The starting design was a 75-residue minibinder of three helices, set against a helix-turn-helix domain-containing protein from Actinomycetes.

Target sequence: MTIANNTFFPTNDEAIAPVVDFVDAFQRKHSREPDAQCFLSGPGKNEHVALPRDLYEILAQAARALMSGQAVIIHPNNTTITTQEAADLLGVSRPTVVRLIDAGKLPAEKINRHRRLLLGDVLEYHRELQEKQRRFIADTTDDGPAPSAEDFRTVRRKLARARENRSLD

Starting binder sequence: QHVDAETYLLLENFFEEAEKLYVAGKYLEARKFYKKNARAFFMLAGFGEEKLKQDAIRLYKRFVKEVEKQIAAAQ

Predicted structure:
């Protein structure tokens, strides 16, 4: 299963708006009724079934996202992906994903000669990184003056020295 | 805890490209660069020695802060 096949783009706001209106009205009207249910109905006689709470919530969330102009991706949490697919999702190289696995920062299982990751684990890791990045950028504590060209070169020399030491092991 | 030589080289390359854009005054391109590479940077910086990690992260913060300041001043 590929991620692209489970992506849904907003293409018809006129069709989605009544669904969002229904979801909003249903929530307002029945917020204090835990037994209230929505139903999925077909065109035929007896083609109806109660929607479990979890499925209703998924539908409501998807409808609101599509109305906002966002794409929606639906996939099972137990979906497995390759290291290359994880790299594409995280916006890094495949070797970087392998380093994360070897460092224990990203869970994976080795099946035969292939590493497989749970998509849910990769998305959780992605969310954690985005939150750290957001906090890091929002923190405007005084870290010193504007950097000079020499500041970049000093850090690069330290990194090169560390790299040379690791190459000698 | 264990950092290979390739990880250090990737961090060196990050700061080399950041320096080029920053020194040339290409602040919009520098913004695109650091936003595109932020996840990779934080993943890679987490593998370094604590002191070197702090130096790299601090320089990254100073670089981002100054780039955004210059973009805001130009508007």

Every structure and every effect on binding described here was computed, so each is a plausible guess rather than a measurement.

Binder helix 1 lay along the target helix bearing F152, L159 and R163, with binder F15 on its nonpolar face and E12 and E19 paired with its arginines. Helix 2 placed M43 among target L90, V92, L100, Y125 and L129. Helix 3 covered target F136 and the acidic loop beyond it. Throughout, residues numbered up to 75 are the binder's, and higher numbers are the target's. Each step was compared with the baseline, the best design up to that point, and only mutations that improved on it were carried forward.

Under the I57W/F63W variant, interaction with the target was predicted to be essentially unaffected. Each tryptophan kept its predecessor's partner, target F136 for position 57 and F152 for position 63. The larger rings reached nothing new, and the starting design remained the baseline.

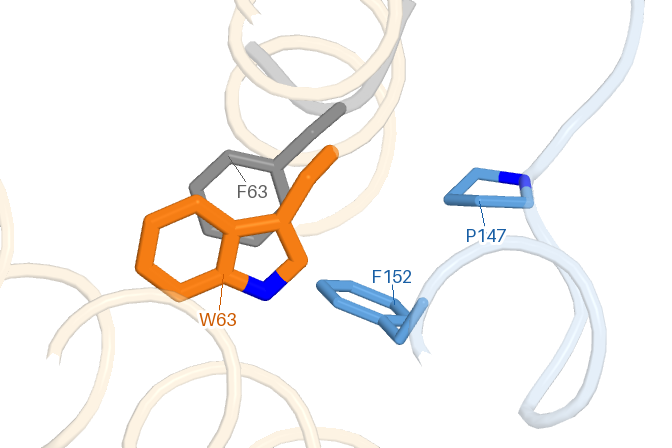
Binder mutation F63W beside target P147 and F152, with the old side chain gray, the new one orange and target residues blue. Dashes in these pictures mark polar contacts in a single prediction; a bond that most other predictions lack is treated as absent in the text.

The A40E/I57L variant seemed, in the prediction, to bind far more strongly than the baseline. A40 had only grazed target V92, whereas E40 lay against V92 and T96 and hydrogen-bonded to S93 and T96, whose hydroxyls suit a carboxylate. L57 kept the contact with target F136. The new bonds suggested glutamate as the main contributor, though this step did not separate the two mutations. Both entered the baseline.

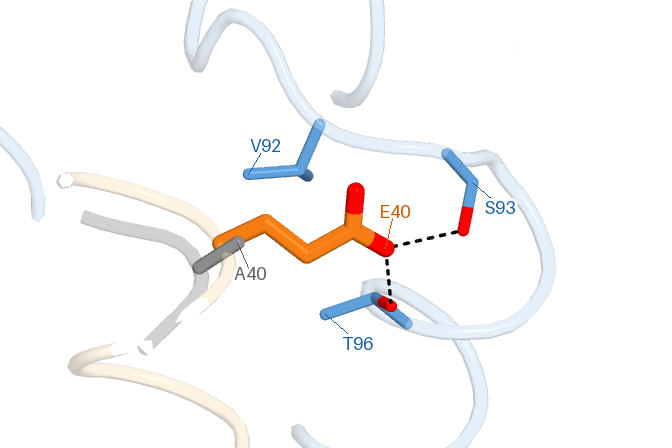
Binder mutation A40E with target V92, S93 and T96.

E40V/F42R, compared with this new baseline, produced looser predicted binding. Valine had no polar group to offer target S93 and T96 and made no lasting contact. R42 left the phenylalanine's partners, target Q133 and F136, for L90, H126 and L129. Either change could have been costly.

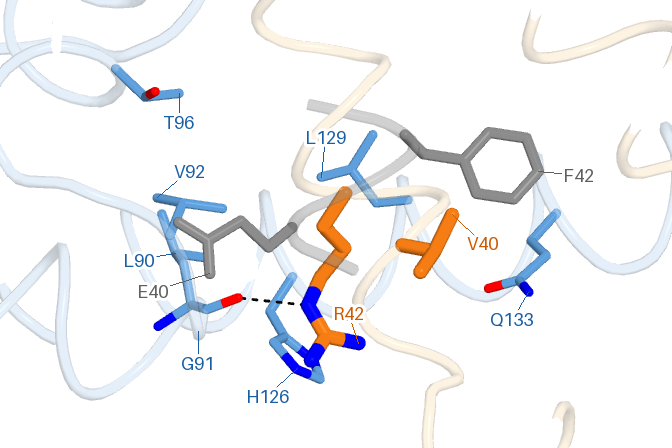
Binder mutations E40V/F42R with target L90, V92, T96, H126, L129 and Q133.

With L10G/A38I introduced, the computed affinity fell. Isoleucine only brushed target Q133, as alanine had, and glycine gave up a marginal contact with target R99. These contacts explained little. Glycine may have destabilized helix 1, since its flexibility makes a helix more costly to form.

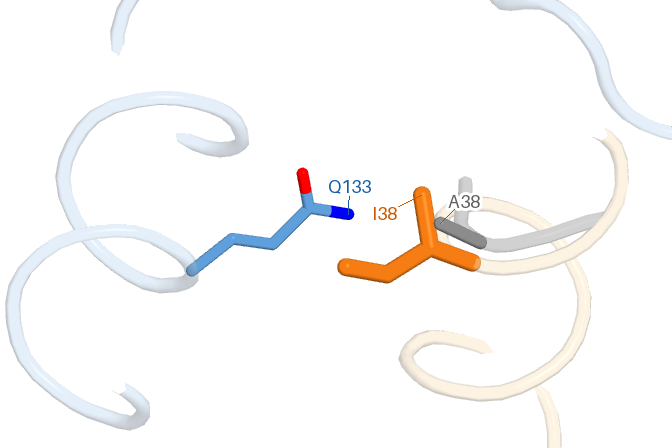
Binder mutation A38I near target Q133.

In the computational screen, A5I/F42R was predicted to weaken binding. I5 kept target R163 and added S167, and this time R42 stayed on target Q133 and F136. Nearby, binder E40 and M43 no longer rested against target T96. Arginine may have been a poor substitute for the aromatic ring, but it had again arrived with another mutation.

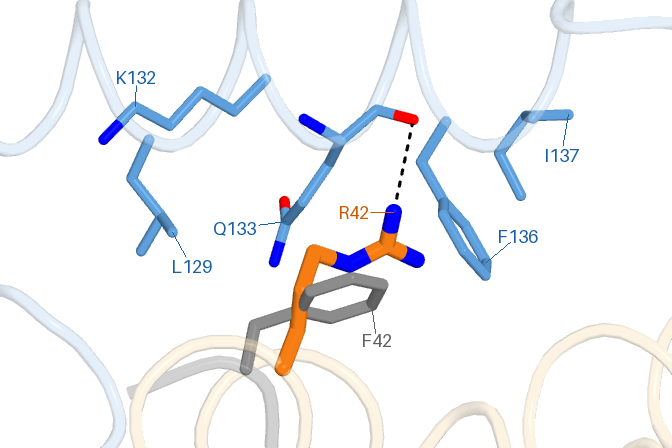
Binder mutation F42R among target L129, K132, Q133, F136 and I137.

For modelled binding, R39N was beneficial. Asparagine preserved the arginine's hydrogen bond to the backbone of target L90, settled against L129 and added hydrogen bonds to Q130 and Q133. A short amide, able both to donate and to accept, probably suited this glutamine-lined site better than a long cation. R39N joined A40E/I57L in the baseline.

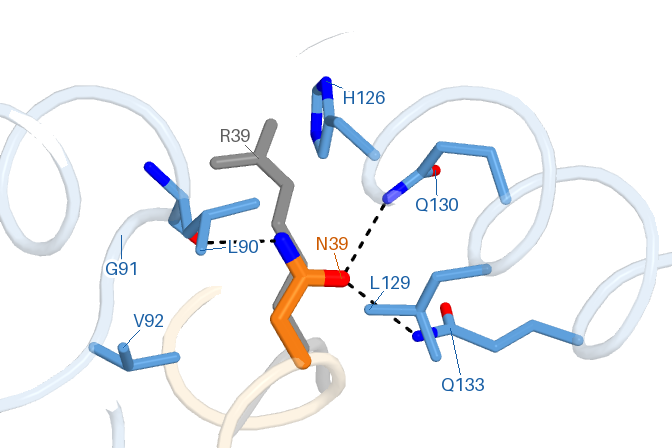
Binder mutation R39N with target L90, L129, Q130 and Q133.

Under K65H, the predicted interaction was about the same. Histidine retained the hydrogen bond to the backbone of target I137 and replaced the salt bridge to D143 with a hydrogen bond. A full positive charge appeared dispensable here.

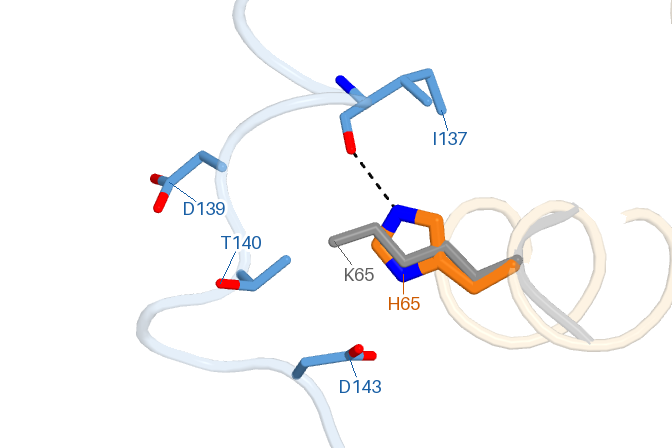
Binder mutation K65H with target I137, D139, T140 and D143.

The A18K/F42A variant appeared to bind less strongly than the baseline when modelled. Position 18 remained at the fringe of target F152, while A42 kept Q133 but could not reach F136. Together with the arginine variants, this suggested that the phenyl ring at 42 was useful, although a cost from K18 could not be excluded.

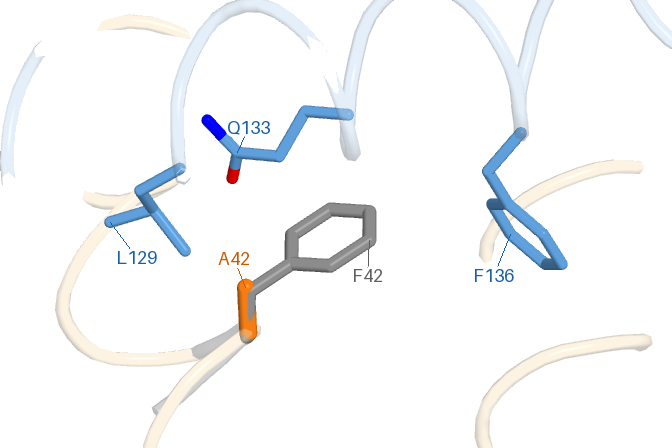
Binder mutation F42A with target L129, Q133 and F136.

F63L/K65R, set against the baseline, gave equivalent predicted binding. Leucine still met target F152, as phenylalanine and tryptophan had, so several nonpolar shapes seemed to serve. R65 kept the salt bridge to target D143 and added hydrogen bonds to the backbone of A138 and D139. Such bonds compete with water, which may explain why they brought no evident gain.

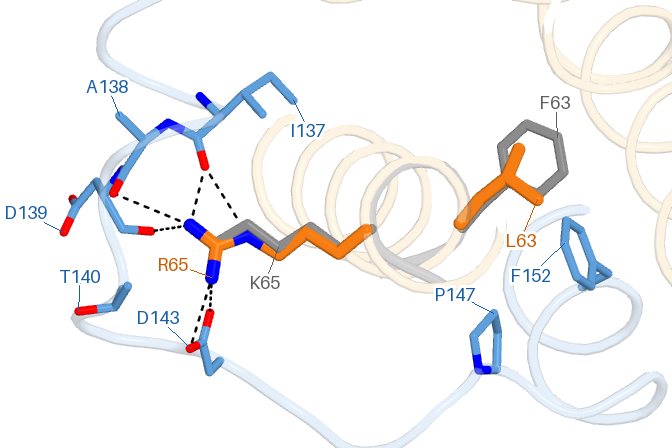
Binder mutations F63L/K65R with target I137, A138, D139, D143 and F152.

With A5W/Y22W in place, the expected affinity held steady. W22 reproduced the tyrosine's hydrogen bond to the backbone of target P147 and its contacts with P147 and F152; both side chains combine an aromatic surface with a donor. W5 stayed on target R163 and extended to S167.

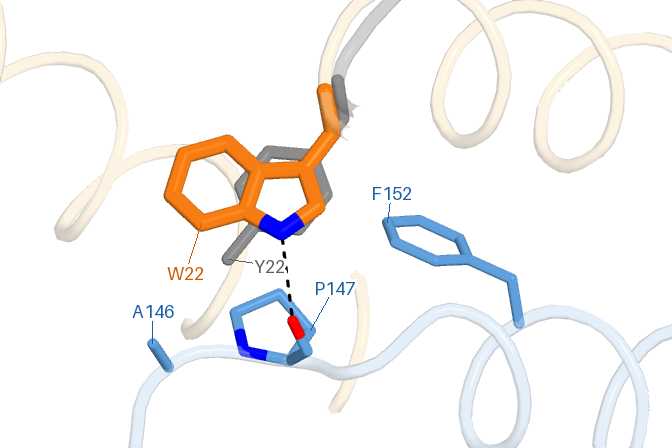
Binder mutation Y22W with target A146, P147 and F152.

E66D was predicted to leave binding unchanged. The shorter acid still touched target A146 but no longer reached P147, and binder Y22 lost its hydrogen bond to that proline's backbone. Neither interaction seemed decisive.

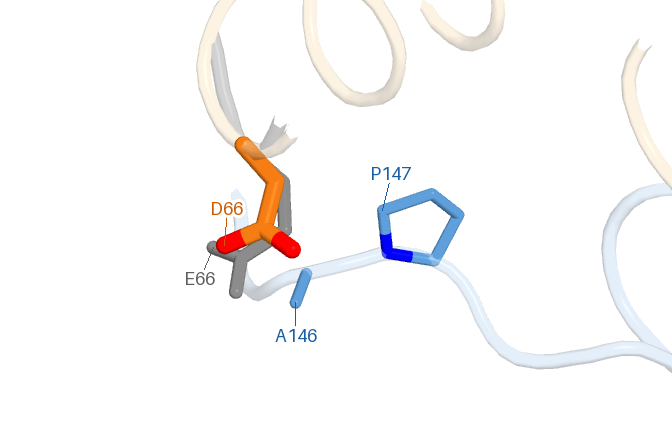
Binder mutation E66D beside target A146 and P147.

For computed binding, Y8M was inconsequential. Tyrosine had spanned target L159, A162, R163 and R166, while methionine covered only A162 and R163. A flexible nonpolar chain was apparently enough at this end of helix 1.

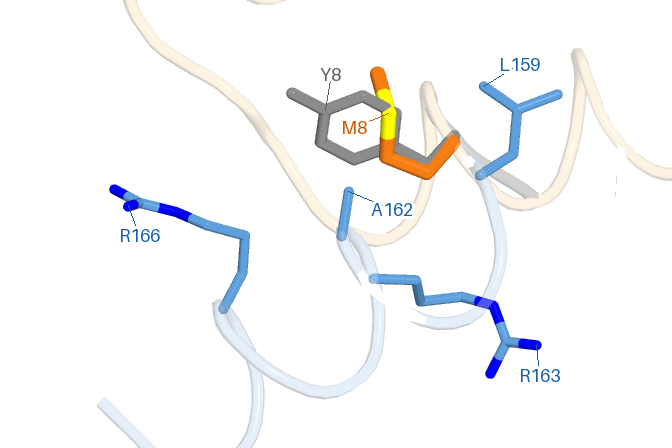
Binder mutation Y8M with target L159, A162, R163 and R166.

Under the A5K variant, the modelled interaction was neither favored nor disfavored. Lysine lay against target R163, as alanine had, and also reached S167, while binder Y8 lost touch with R166. That even a positive charge was tolerated beside an arginine suggested a permissive position, and made F42R the likelier cause of the earlier A5I/F42R result.

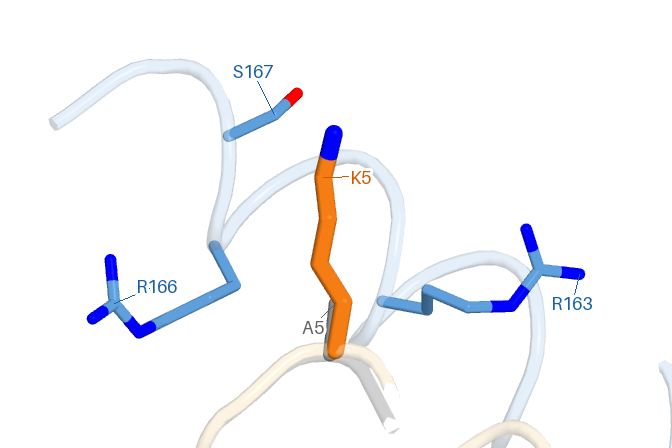
Binder mutation A5K with target R163, R166 and S167.

The E40W variant seemed, by computation, to bind far less strongly than the baseline. Tryptophan leaned on target G91 and V92 but gave up the hydrogen bonds to T96 and to both the side chain and backbone of S93. The salt bridge from binder E6 to target R99 also disappeared. This step isolated position 40, and implied that a bulky ring could not replace a well-placed hydrogen-bond acceptor.

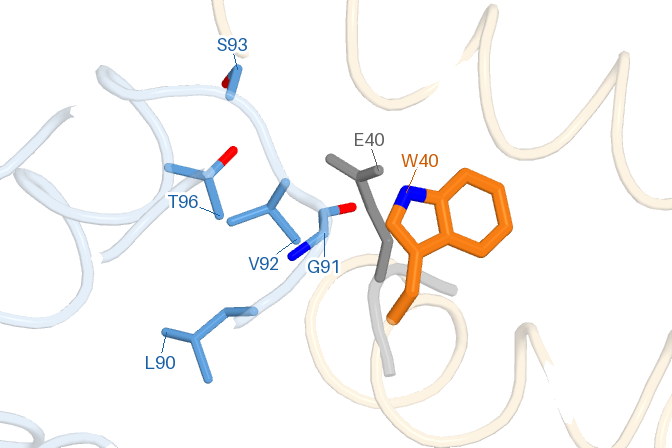
Binder mutation E40W with target G91, V92, S93 and T96.

D55Y/R58K produced predicted binding on a par with the baseline. Y55 exchanged the aspartate's salt bridge to target K158 for close contact with T154, V155 and K158, possibly an even trade. Lysine at 58, like arginine, only skimmed target F136 and D142.

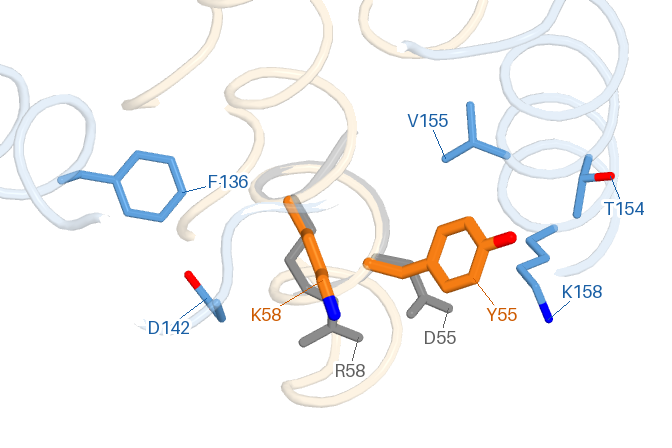
Binder mutations D55Y/R58K with target F136, D142, T154, V155 and K158.

With A5E/E40G introduced, the modelled affinity dropped. E5 touched target R163, as alanine had, without forming a salt bridge. G40 lost the hydrogen bonds to target S93 and T96 and scarcely reached V92. Given the tolerance seen at position 5, removal of the carboxylate at 40 was the more probable cause, in line with the valine and tryptophan variants.

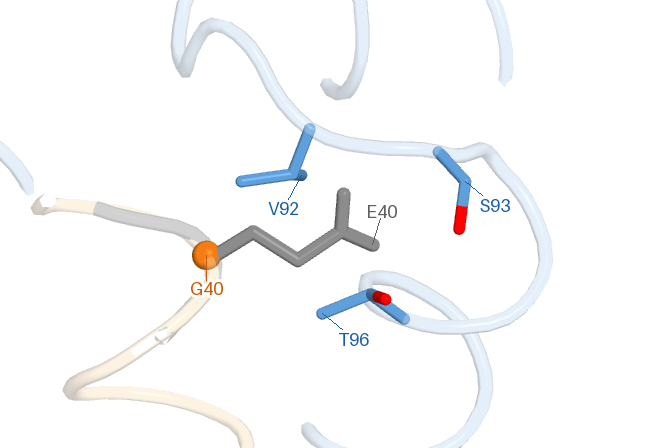
Binder mutation E40G with target V92, S93 and T96.

In the screen, V3D/R62K was predicted to leave binding much as it was. D3 formed a salt bridge with target R166 in place of the valine's backbone hydrogen bond. K62 kept target P147 but lost the arginine's contact with G144, hydrogen bond to the P145 backbone and salt bridge to D151. The two mutations may have offset each other, or both may have mattered little.

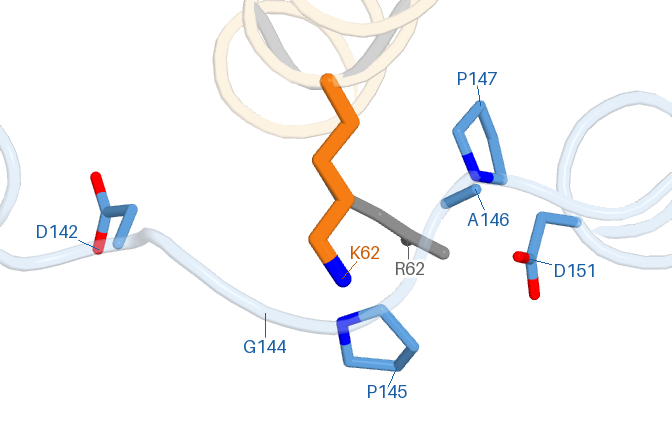
Binder mutation R62K with target G144, P145, P147 and D151.

For predicted binding, Q1N/H2F made no appreciable difference. The original residues had made only glancing contacts, Q1 with target K105 and H2 with R166. N1 found no regular partner, and F2 rested on target A103, probably too small a contact to count for much in a terminal loop.

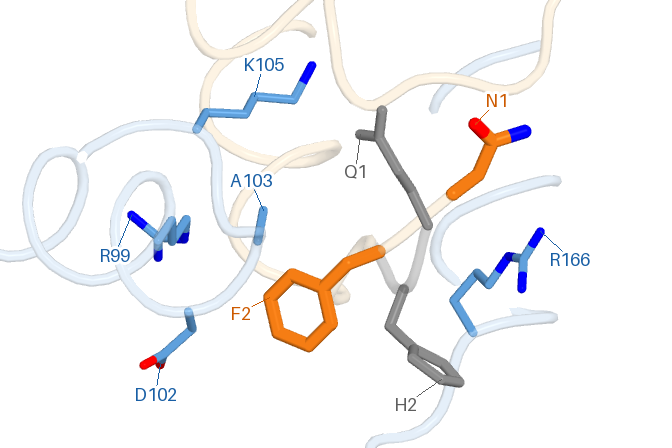
Binder mutations Q1N/H2F with target A103, K105 and R166.

The best design overall was R39N/A40E/I57L. It was predicted to bind far better than the starting design, and its interface was modelled with confidence.

Final binder sequence: QHVDAETYLLLENFFEEAEKLYVAGKYLEARKFYKKNANEFFMLAGFGEEKLKQDALRLYKRFVKEVEKQIAAAQ

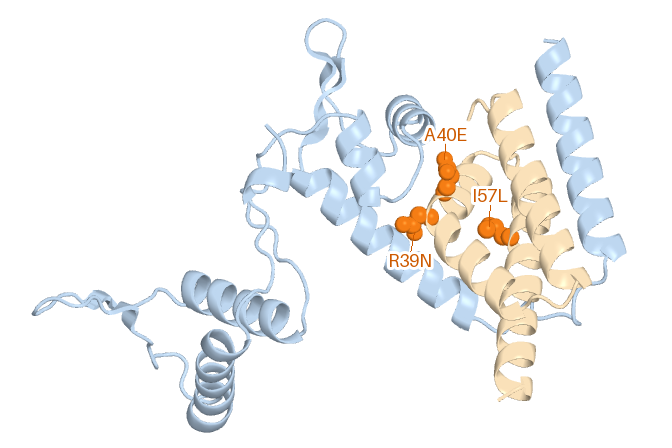
The whole final complex, with the target pale blue, the binder pale orange and the side chains changed by R39N/A40E/I57L shown as orange spheres.

The predictions were most selective about binder helix 2. They favored glutamate at 40, accepting hydrogen bonds from target S93 and T96, and asparagine at 39, linking the backbone of target L90 with Q130 and Q133. They also appeared to favor phenylalanine at 42 against target Q133 and F136, although that position was never mutated alone. Around these residues, the modelled interface rested on nonpolar side chains: binder M43 and F47 near target L100, L57 on F136, and F15 and L59 on F152 and V155. Binder E12, E16 and E19 matched the arginines of the target helix. Apart from position 57, these supporting positions went untested, so their value was inferred from the structure alone.

Positions 5, 8, 22, 55, 63, 65 and 66 accepted the alternatives seen in the neutral steps, and extra bulk or extra contacts there brought no predicted gain. What the predictions disfavored were variants that replaced the carboxylate at 40 with valine, glycine or especially tryptophan, those that exchanged the ring at 42 for arginine or alanine, and, for less clear reasons, the pairing of glycine at 10 with isoleucine at 38.